Fitting a Minibinder to Holo-[acyl-carrier-protein] Synthase

A surface that mixes hydrocarbon with charge makes two demands on a binder: it must cover the nonpolar side chains, and it must compensate any charged groups that it screens from water. The site considered here, on holo-[acyl-carrier-protein] synthase from Cyanobacteriota, posed this problem with a largely helical surface where leucine, isoleucine and tryptophan lay among lysine, arginine and glutamate.

The target sequence was: MIIDIQRQIYQSLSKSQAQNLGVVGQGIYLVEIDKFQMLRNILGESFEQRCFTEGERGHSFSGTRRLQFFAGRWAAKEAVVKAMERSRIPENSWLEIEIPKKATGEPSVLLTGEVKTIAQQLGIKRWLLSISHTSSYAVASAIALSS

The starting minibinder, of 90 residues, was: DEEVEETLDNIIYKAKTLLLEMPEEAEEALSELIDVFRKTFEKFFALVKEANATDDEEEKEEIKEELEELREEVEESLEDIKEAYEKLKQ

All structures and outcomes described here were computed predictions, and none was measured in an experiment. Each variant carried mutations in the binder and was compared with the reference, the best design up to that point.

The first variant changed glutamate 24 to leucine and arginine 38 to lysine, both in helix 2. The glutamate had only grazed target Lys35, and the arginine had rested on target Ile42. The pair was predicted to improve binding and became the reference. The leucine now packed against Lys35, while the lysine kept the contact with Ile42. Added nonpolar contact may have helped, but the two effects were not separated.

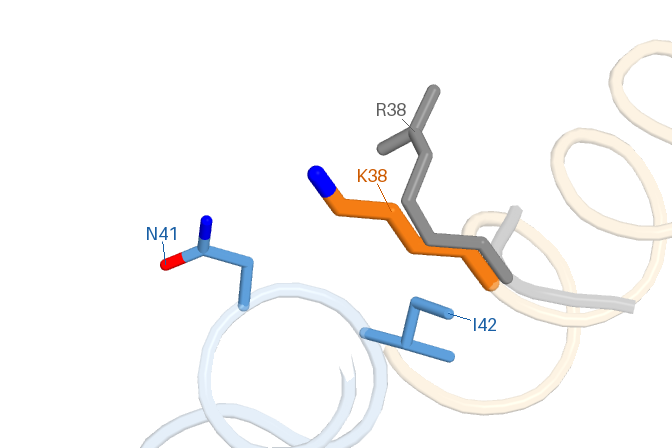
Arginine 38 to lysine beside target Asn41 and Ile42, with the old side chain in gray, the new one in orange and target residues in blue. Each close-up shows one of several predicted models, with close polar atoms joined by dashes; a bond that most other predictions lack is treated as absent in the text.

Phenylalanine 41 to isoleucine altered a helix 2 residue that lay against target Leu43 and Ser46. This mutation was predicted to impair binding severely, and no reliable bound arrangement emerged. The shorter, branched isoleucine probably could not fill the space left by the ring.

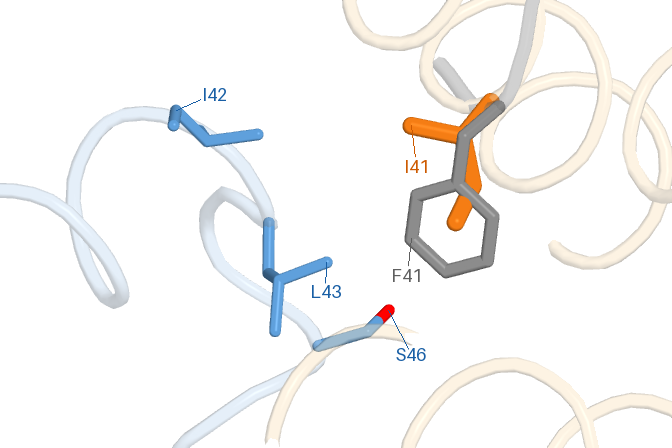
Phenylalanine 41 to isoleucine, with target Ile42, Leu43 and Ser46.

The next variant combined lysine 16 to phenylalanine in helix 1 with phenylalanine 45 to tyrosine in helix 2. The lysine had touched target Leu39, Trp74 and Trp94, and the phenylalanine target Glu45 and Ser46. Predicted binding was greatly impaired, and the binder's placement became uncertain. A rigid, neutral ring may have fitted poorly where a flexible cation had lain near target Glu78, although the tyrosine could also have been responsible.

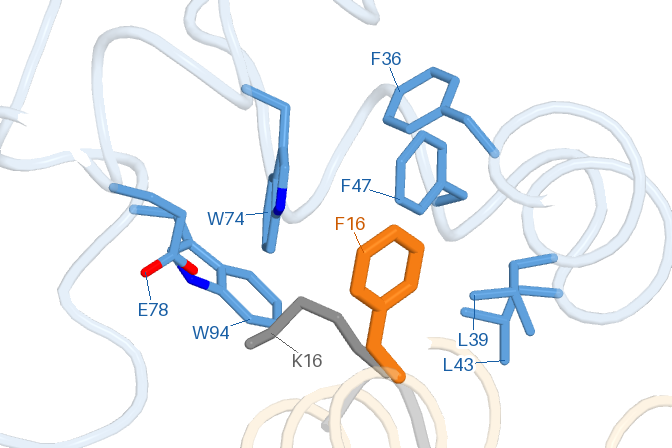
Lysine 16 to phenylalanine among target Leu39, Trp74, Glu78 and Trp94.

In helix 2, phenylalanine 37 to glycine changed a residue that covered target Ile42 and Leu43. The prediction was for much weaker binding, with no dependable model of the complex. Glycine offers no side chain and tends to destabilize helices, so both packing and shape may have suffered.

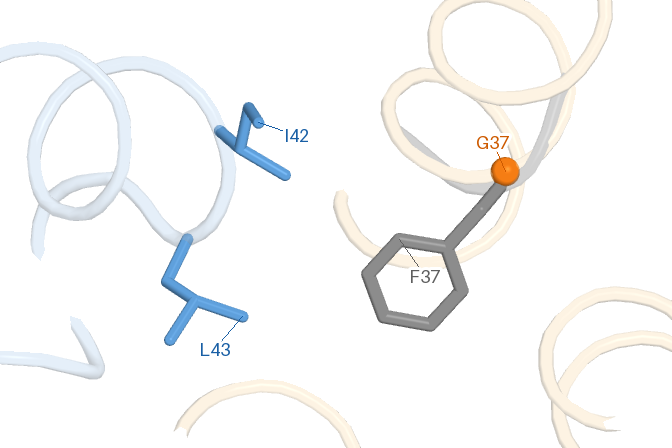
Phenylalanine 37 to glycine, superimposed on the reference pose beside target Ile42 and Leu43.

Two helix 1 mutations followed, isoleucine 12 to valine and leucine 19 to phenylalanine. The isoleucine had contacted target Ser46 and Arg50; the leucine had contacted target Leu39 and Ile42 and made a backbone hydrogen bond with target Lys35. Predicted binding was essentially unchanged, and the reference was retained. Valine reached only Arg50, whereas phenylalanine preserved the leucine's contacts. Either both mutations were tolerated or their effects cancelled.

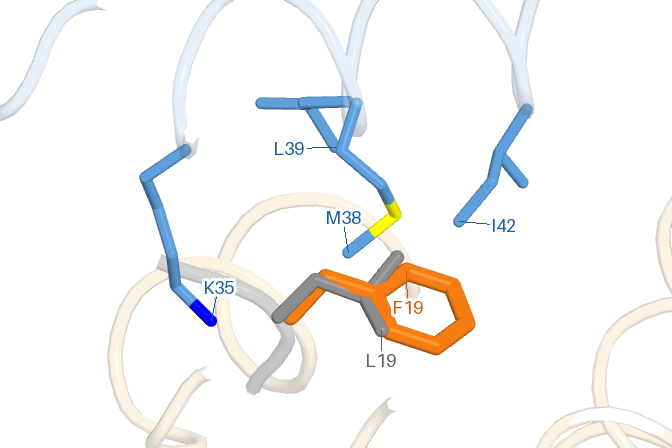
Leucine 19 to phenylalanine, with target Lys35, Met38, Leu39 and Ile42.

Lysine 38 to proline replaced a helix 2 side chain lying on target Ile42. It was predicted to impair binding greatly, and the binder could not be placed with confidence. Proline lacks the amide hydrogen used in helical hydrogen bonding, so it probably distorted the segment carrying binder Phe37 and Phe41.

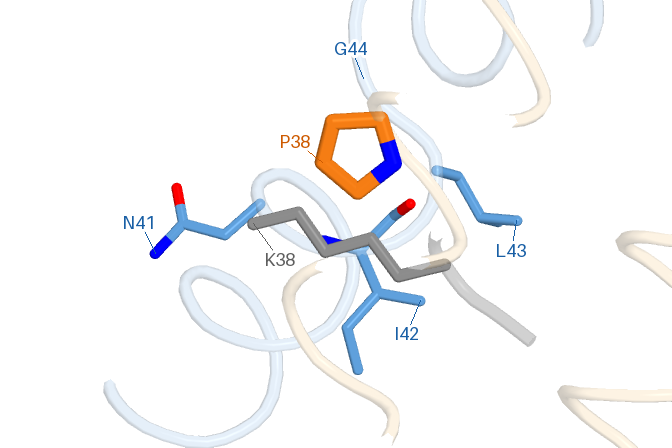
Lysine 38 to proline, overlaid on the reference pose near target Asn41, Ile42 and Leu43.

Phenylalanine 45 to tryptophan exchanged the helix 2 ring that met target Glu45 and Ser46. This variant was predicted to improve binding and became the reference. Tryptophan kept those contacts and also reached target Gln49, suggesting that its larger ring covered more of the target helix. Even polar side chains offer methylene groups for such packing.

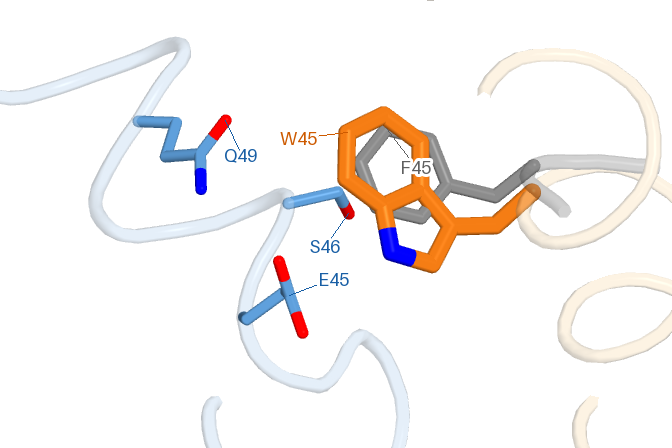
Phenylalanine 45 to tryptophan, with target Glu45, Ser46 and Gln49.

Isoleucine 12 to alanine revisited the helix 1 position facing target Ser46 and Arg50. A large impairment of binding was predicted, without a trustworthy bound structure. Since the earlier valine-containing variant had been tolerated, the position seemed to need some nonpolar bulk, more than a methyl group supplied.

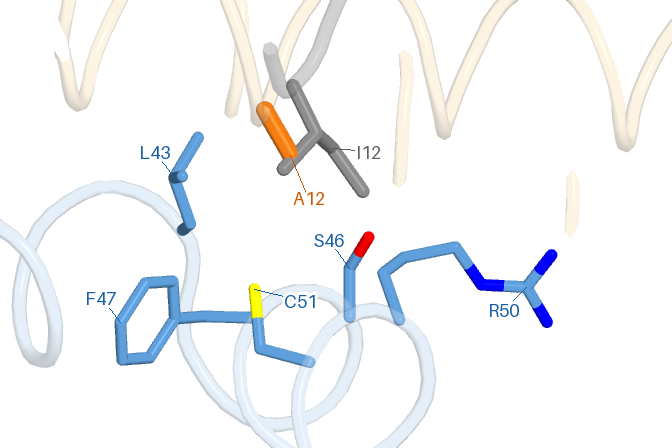
Isoleucine 12 to alanine near target Leu43, Ser46, Phe47 and Arg50.

One helical turn away, leucine 8 to aspartate changed another neighbor of target Arg50. The mutation was predicted to impair binding sharply and left the complex poorly defined. Although aspartate can pair with arginine, its short, charged side chain was probably a poor substitute for hydrocarbon lying along the arginine.

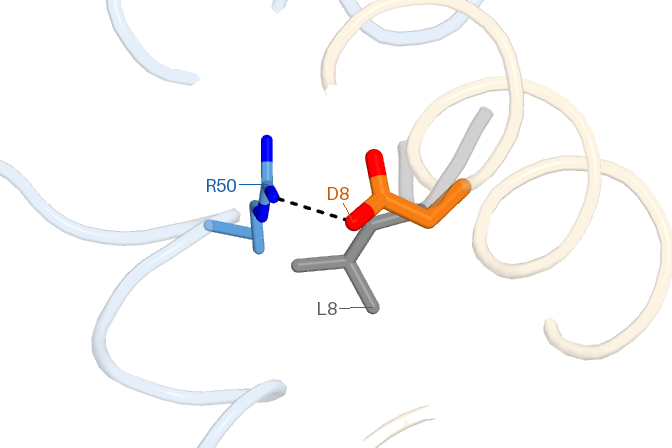
Leucine 8 to aspartate beside target Arg50.

Tyrosine 13 to serine, in helix 1, was paired with methionine 22 to aspartate, in the following loop. The tyrosine had leaned on target Glu91, and the methionine had made a backbone hydrogen bond with target Lys35. Together they were predicted to impair binding severely, and no convincing pose was found. Loss of the ring or disturbance of the loop could have accounted for this.

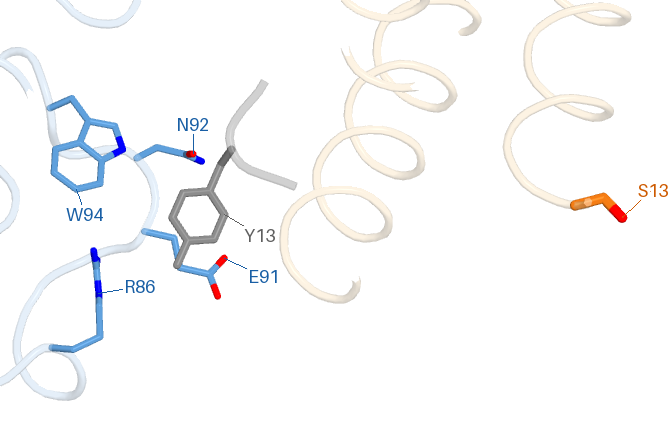
Tyrosine 13 to serine, superimposed on the reference pose with target Arg86, Glu91, Asn92 and Trp94.

Glutamate 5 to tyrosine and leucine 20 to glutamate lay toward opposite ends of helix 1. The original glutamate had formed a salt bridge with target Arg50, and the leucine had touched target Lys35 and Leu39. Binding was predicted to improve, and both mutations were carried forward. Binder Tyr5 packed against Arg50, while binder Glu20 kept the Leu39 contact and hydrogen-bonded to target Trp74. Elsewhere, binder Trp45 gained a hydrogen bond to target Glu45. These gains apparently outweighed the lost salt bridge and the new carboxylate's proximity to target Glu78, though neither mutation could be credited alone.

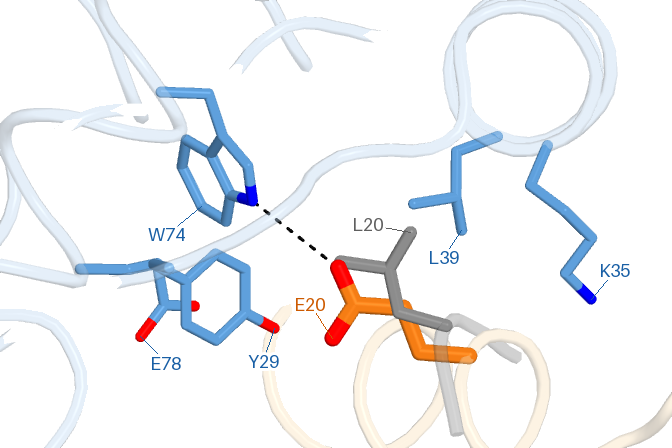
Leucine 20 to glutamate among target Tyr29, Lys35, Leu39, Trp74 and Glu78.

Leucine 24 to phenylalanine enlarged the helix 2 residue resting on target Lys35. Predicted binding hardly changed, so the leucine stayed. The ring touched target Asp34 as well as Lys35, but more contact with this charged patch evidently brought little net benefit.

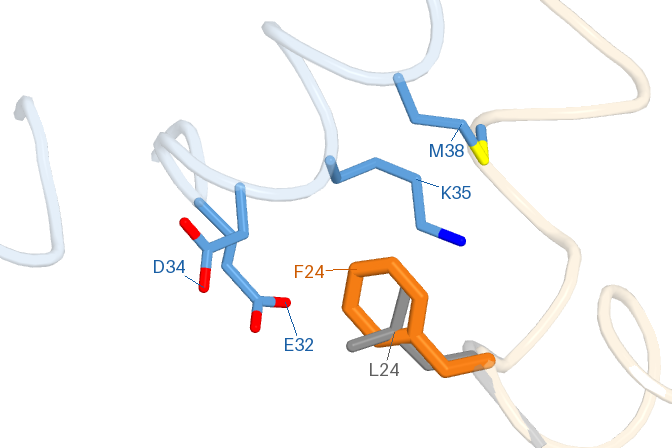
Leucine 24 to phenylalanine, with target Glu32, Asp34, Lys35 and Met38.

Another variant joined aspartate 9 to glutamate, in helix 1, with lysine 38 to glutamine. The aspartate had formed a salt bridge with target Arg50 and touched target Asn92, while the lysine had lain on target Ile42. The combination was predicted to impair binding greatly. Yet these contacts all persisted, and the glutamine added a hydrogen bond to the backbone of target Asn41. The contacts did not explain the result.

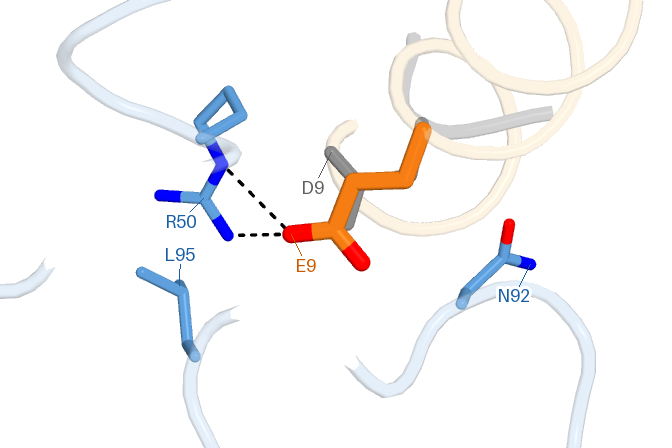
Aspartate 9 to glutamate near target Arg50, Asn92 and Leu95.

Tyrosine 5 to valine and lysine 38 to leucine altered residues that met target Arg50 and Ile42, respectively. Predicted binding fell steeply, and the binder had no well-defined position. Valine may have been too short to reach the arginine, or position 38 may have favored a positive charge; the variant could not distinguish these possibilities.

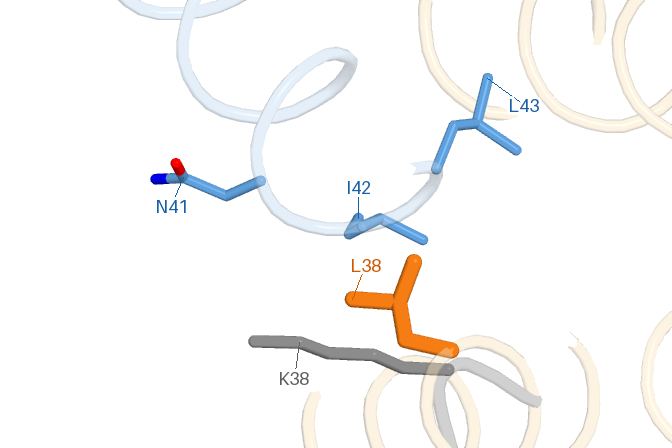
Lysine 38 to leucine, overlaid on the reference pose beside target Asn41, Ile42 and Leu43.

Aspartate 9 to alanine changed only the helix 1 residue that paired with target Arg50 and touched target Asn92. It was predicted to impair binding severely. Alanine scarcely reached either partner, although binder Leu8 gained contact with target Ser46. Loss of the salt bridge was the likely cause.

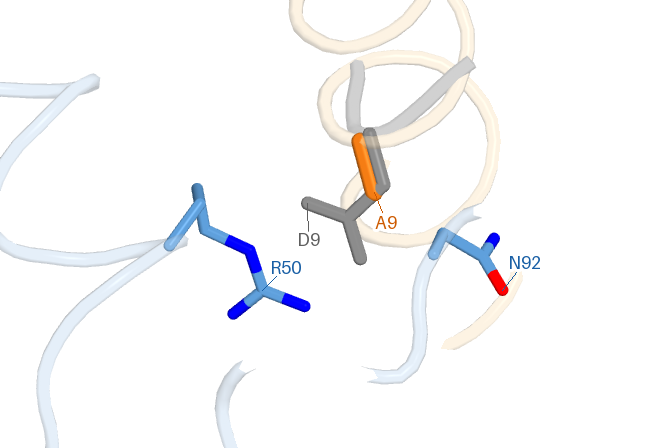
Aspartate 9 to alanine, with target Arg50 and Asn92.

Leucine 19 to phenylalanine then returned alongside glutamate 27 to tyrosine, in helix 2. The leucine had covered target Leu39 and Ile42, with a backbone hydrogen bond to target Lys35; the glutamate had touched target Met38 and formed a salt bridge with Lys35. The pair was predicted to improve binding and became the reference. Binder Phe19 covered Leu39 and Ile42, and binder Tyr27 covered Met38 and Ile42, although both polar links to Lys35 disappeared. Binder Tyr13 and Leu24 also gained contacts with target Trp94 and Asp34, respectively. Fuller burial of the nonpolar patch was a plausible cause, but neither mutation was tested alone.

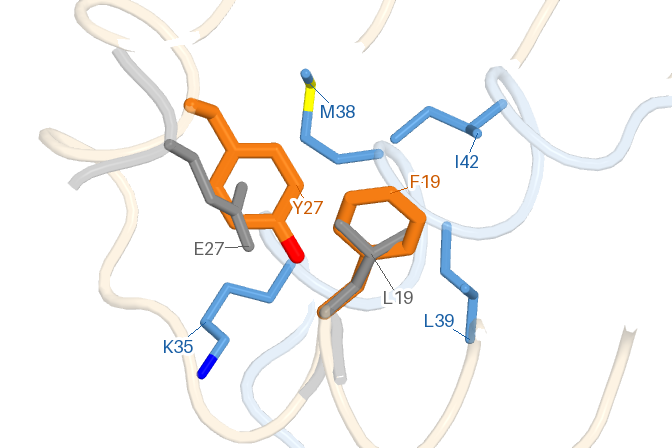
Leucine 19 to phenylalanine and glutamate 27 to tyrosine, with target Lys35, Met38, Leu39 and Ile42.

Alanine 15 to valine enlarged a helix 1 residue that only brushed target Leu39 and Leu43. Predicted binding remained about the same, and the mutation was not kept. The valine and binder Ile12 both gained contact with Leu43, but binder Lys16 and Phe19 lost contact with Leu39, and binder Glu20 lost its hydrogen bond to target Trp74. Gains and losses appeared to balance.

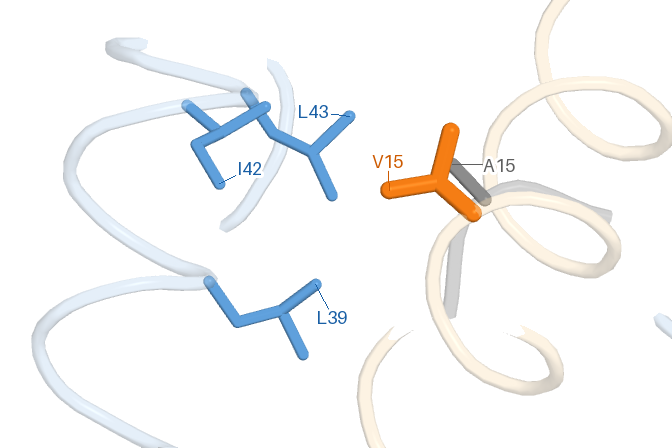
Alanine 15 to valine beside target Leu39, Ile42 and Leu43.

The best design was therefore the variant that introduced Phe19 and Tyr27, which also inherited Tyr5, Glu20, Leu24, Lys38 and Trp45. It was predicted to bind far better than the starting design, and its interface was modelled with confidence.

Its sequence was: DEEVYETLDNIIYKAKTLFEEMPLEAYEALSELIDVFKKTFEKFWALVKEANATDDEEEKEEIKEELEELREEVEESLEDIKEAYEKLKQ

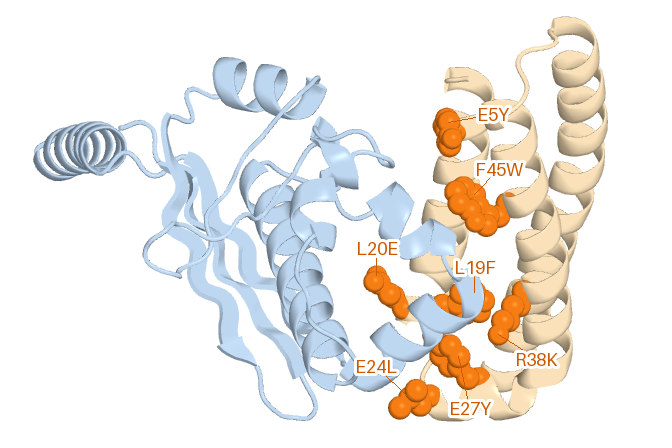
The whole final complex, with the target in pale blue, the binder in pale orange and side chains that differ from the start as orange spheres.

Overall, the predictions favored large nonpolar side chains over target Met38, Leu39, Ile42 and Leu43, supplied by binder Phe19, Tyr27, Ile34, Phe37 and Phe41, with binder Trp45 extending the cover to target Gln49. Around target Arg50, they favored packing from binder Tyr5, Leu8 and Ile12 together with a salt bridge from Asp9. The best design also paired binder Lys16 and Lys49 with target Glu78 and Glu45, and hydrogen-bonded binder Glu20 to target Tyr29 and Trp74.

The predictions argued against replacing the binder's rings at 37 and 41 with smaller residues, alanine at 9 or 12, aspartate at 8 and proline at 38. Less certainly, because the mutations came in pairs, they favored keeping Tyr13, Lys16 and a positive residue at 38. Extra bulk beyond alanine at 15 or leucine at 24 brought no predicted advantage.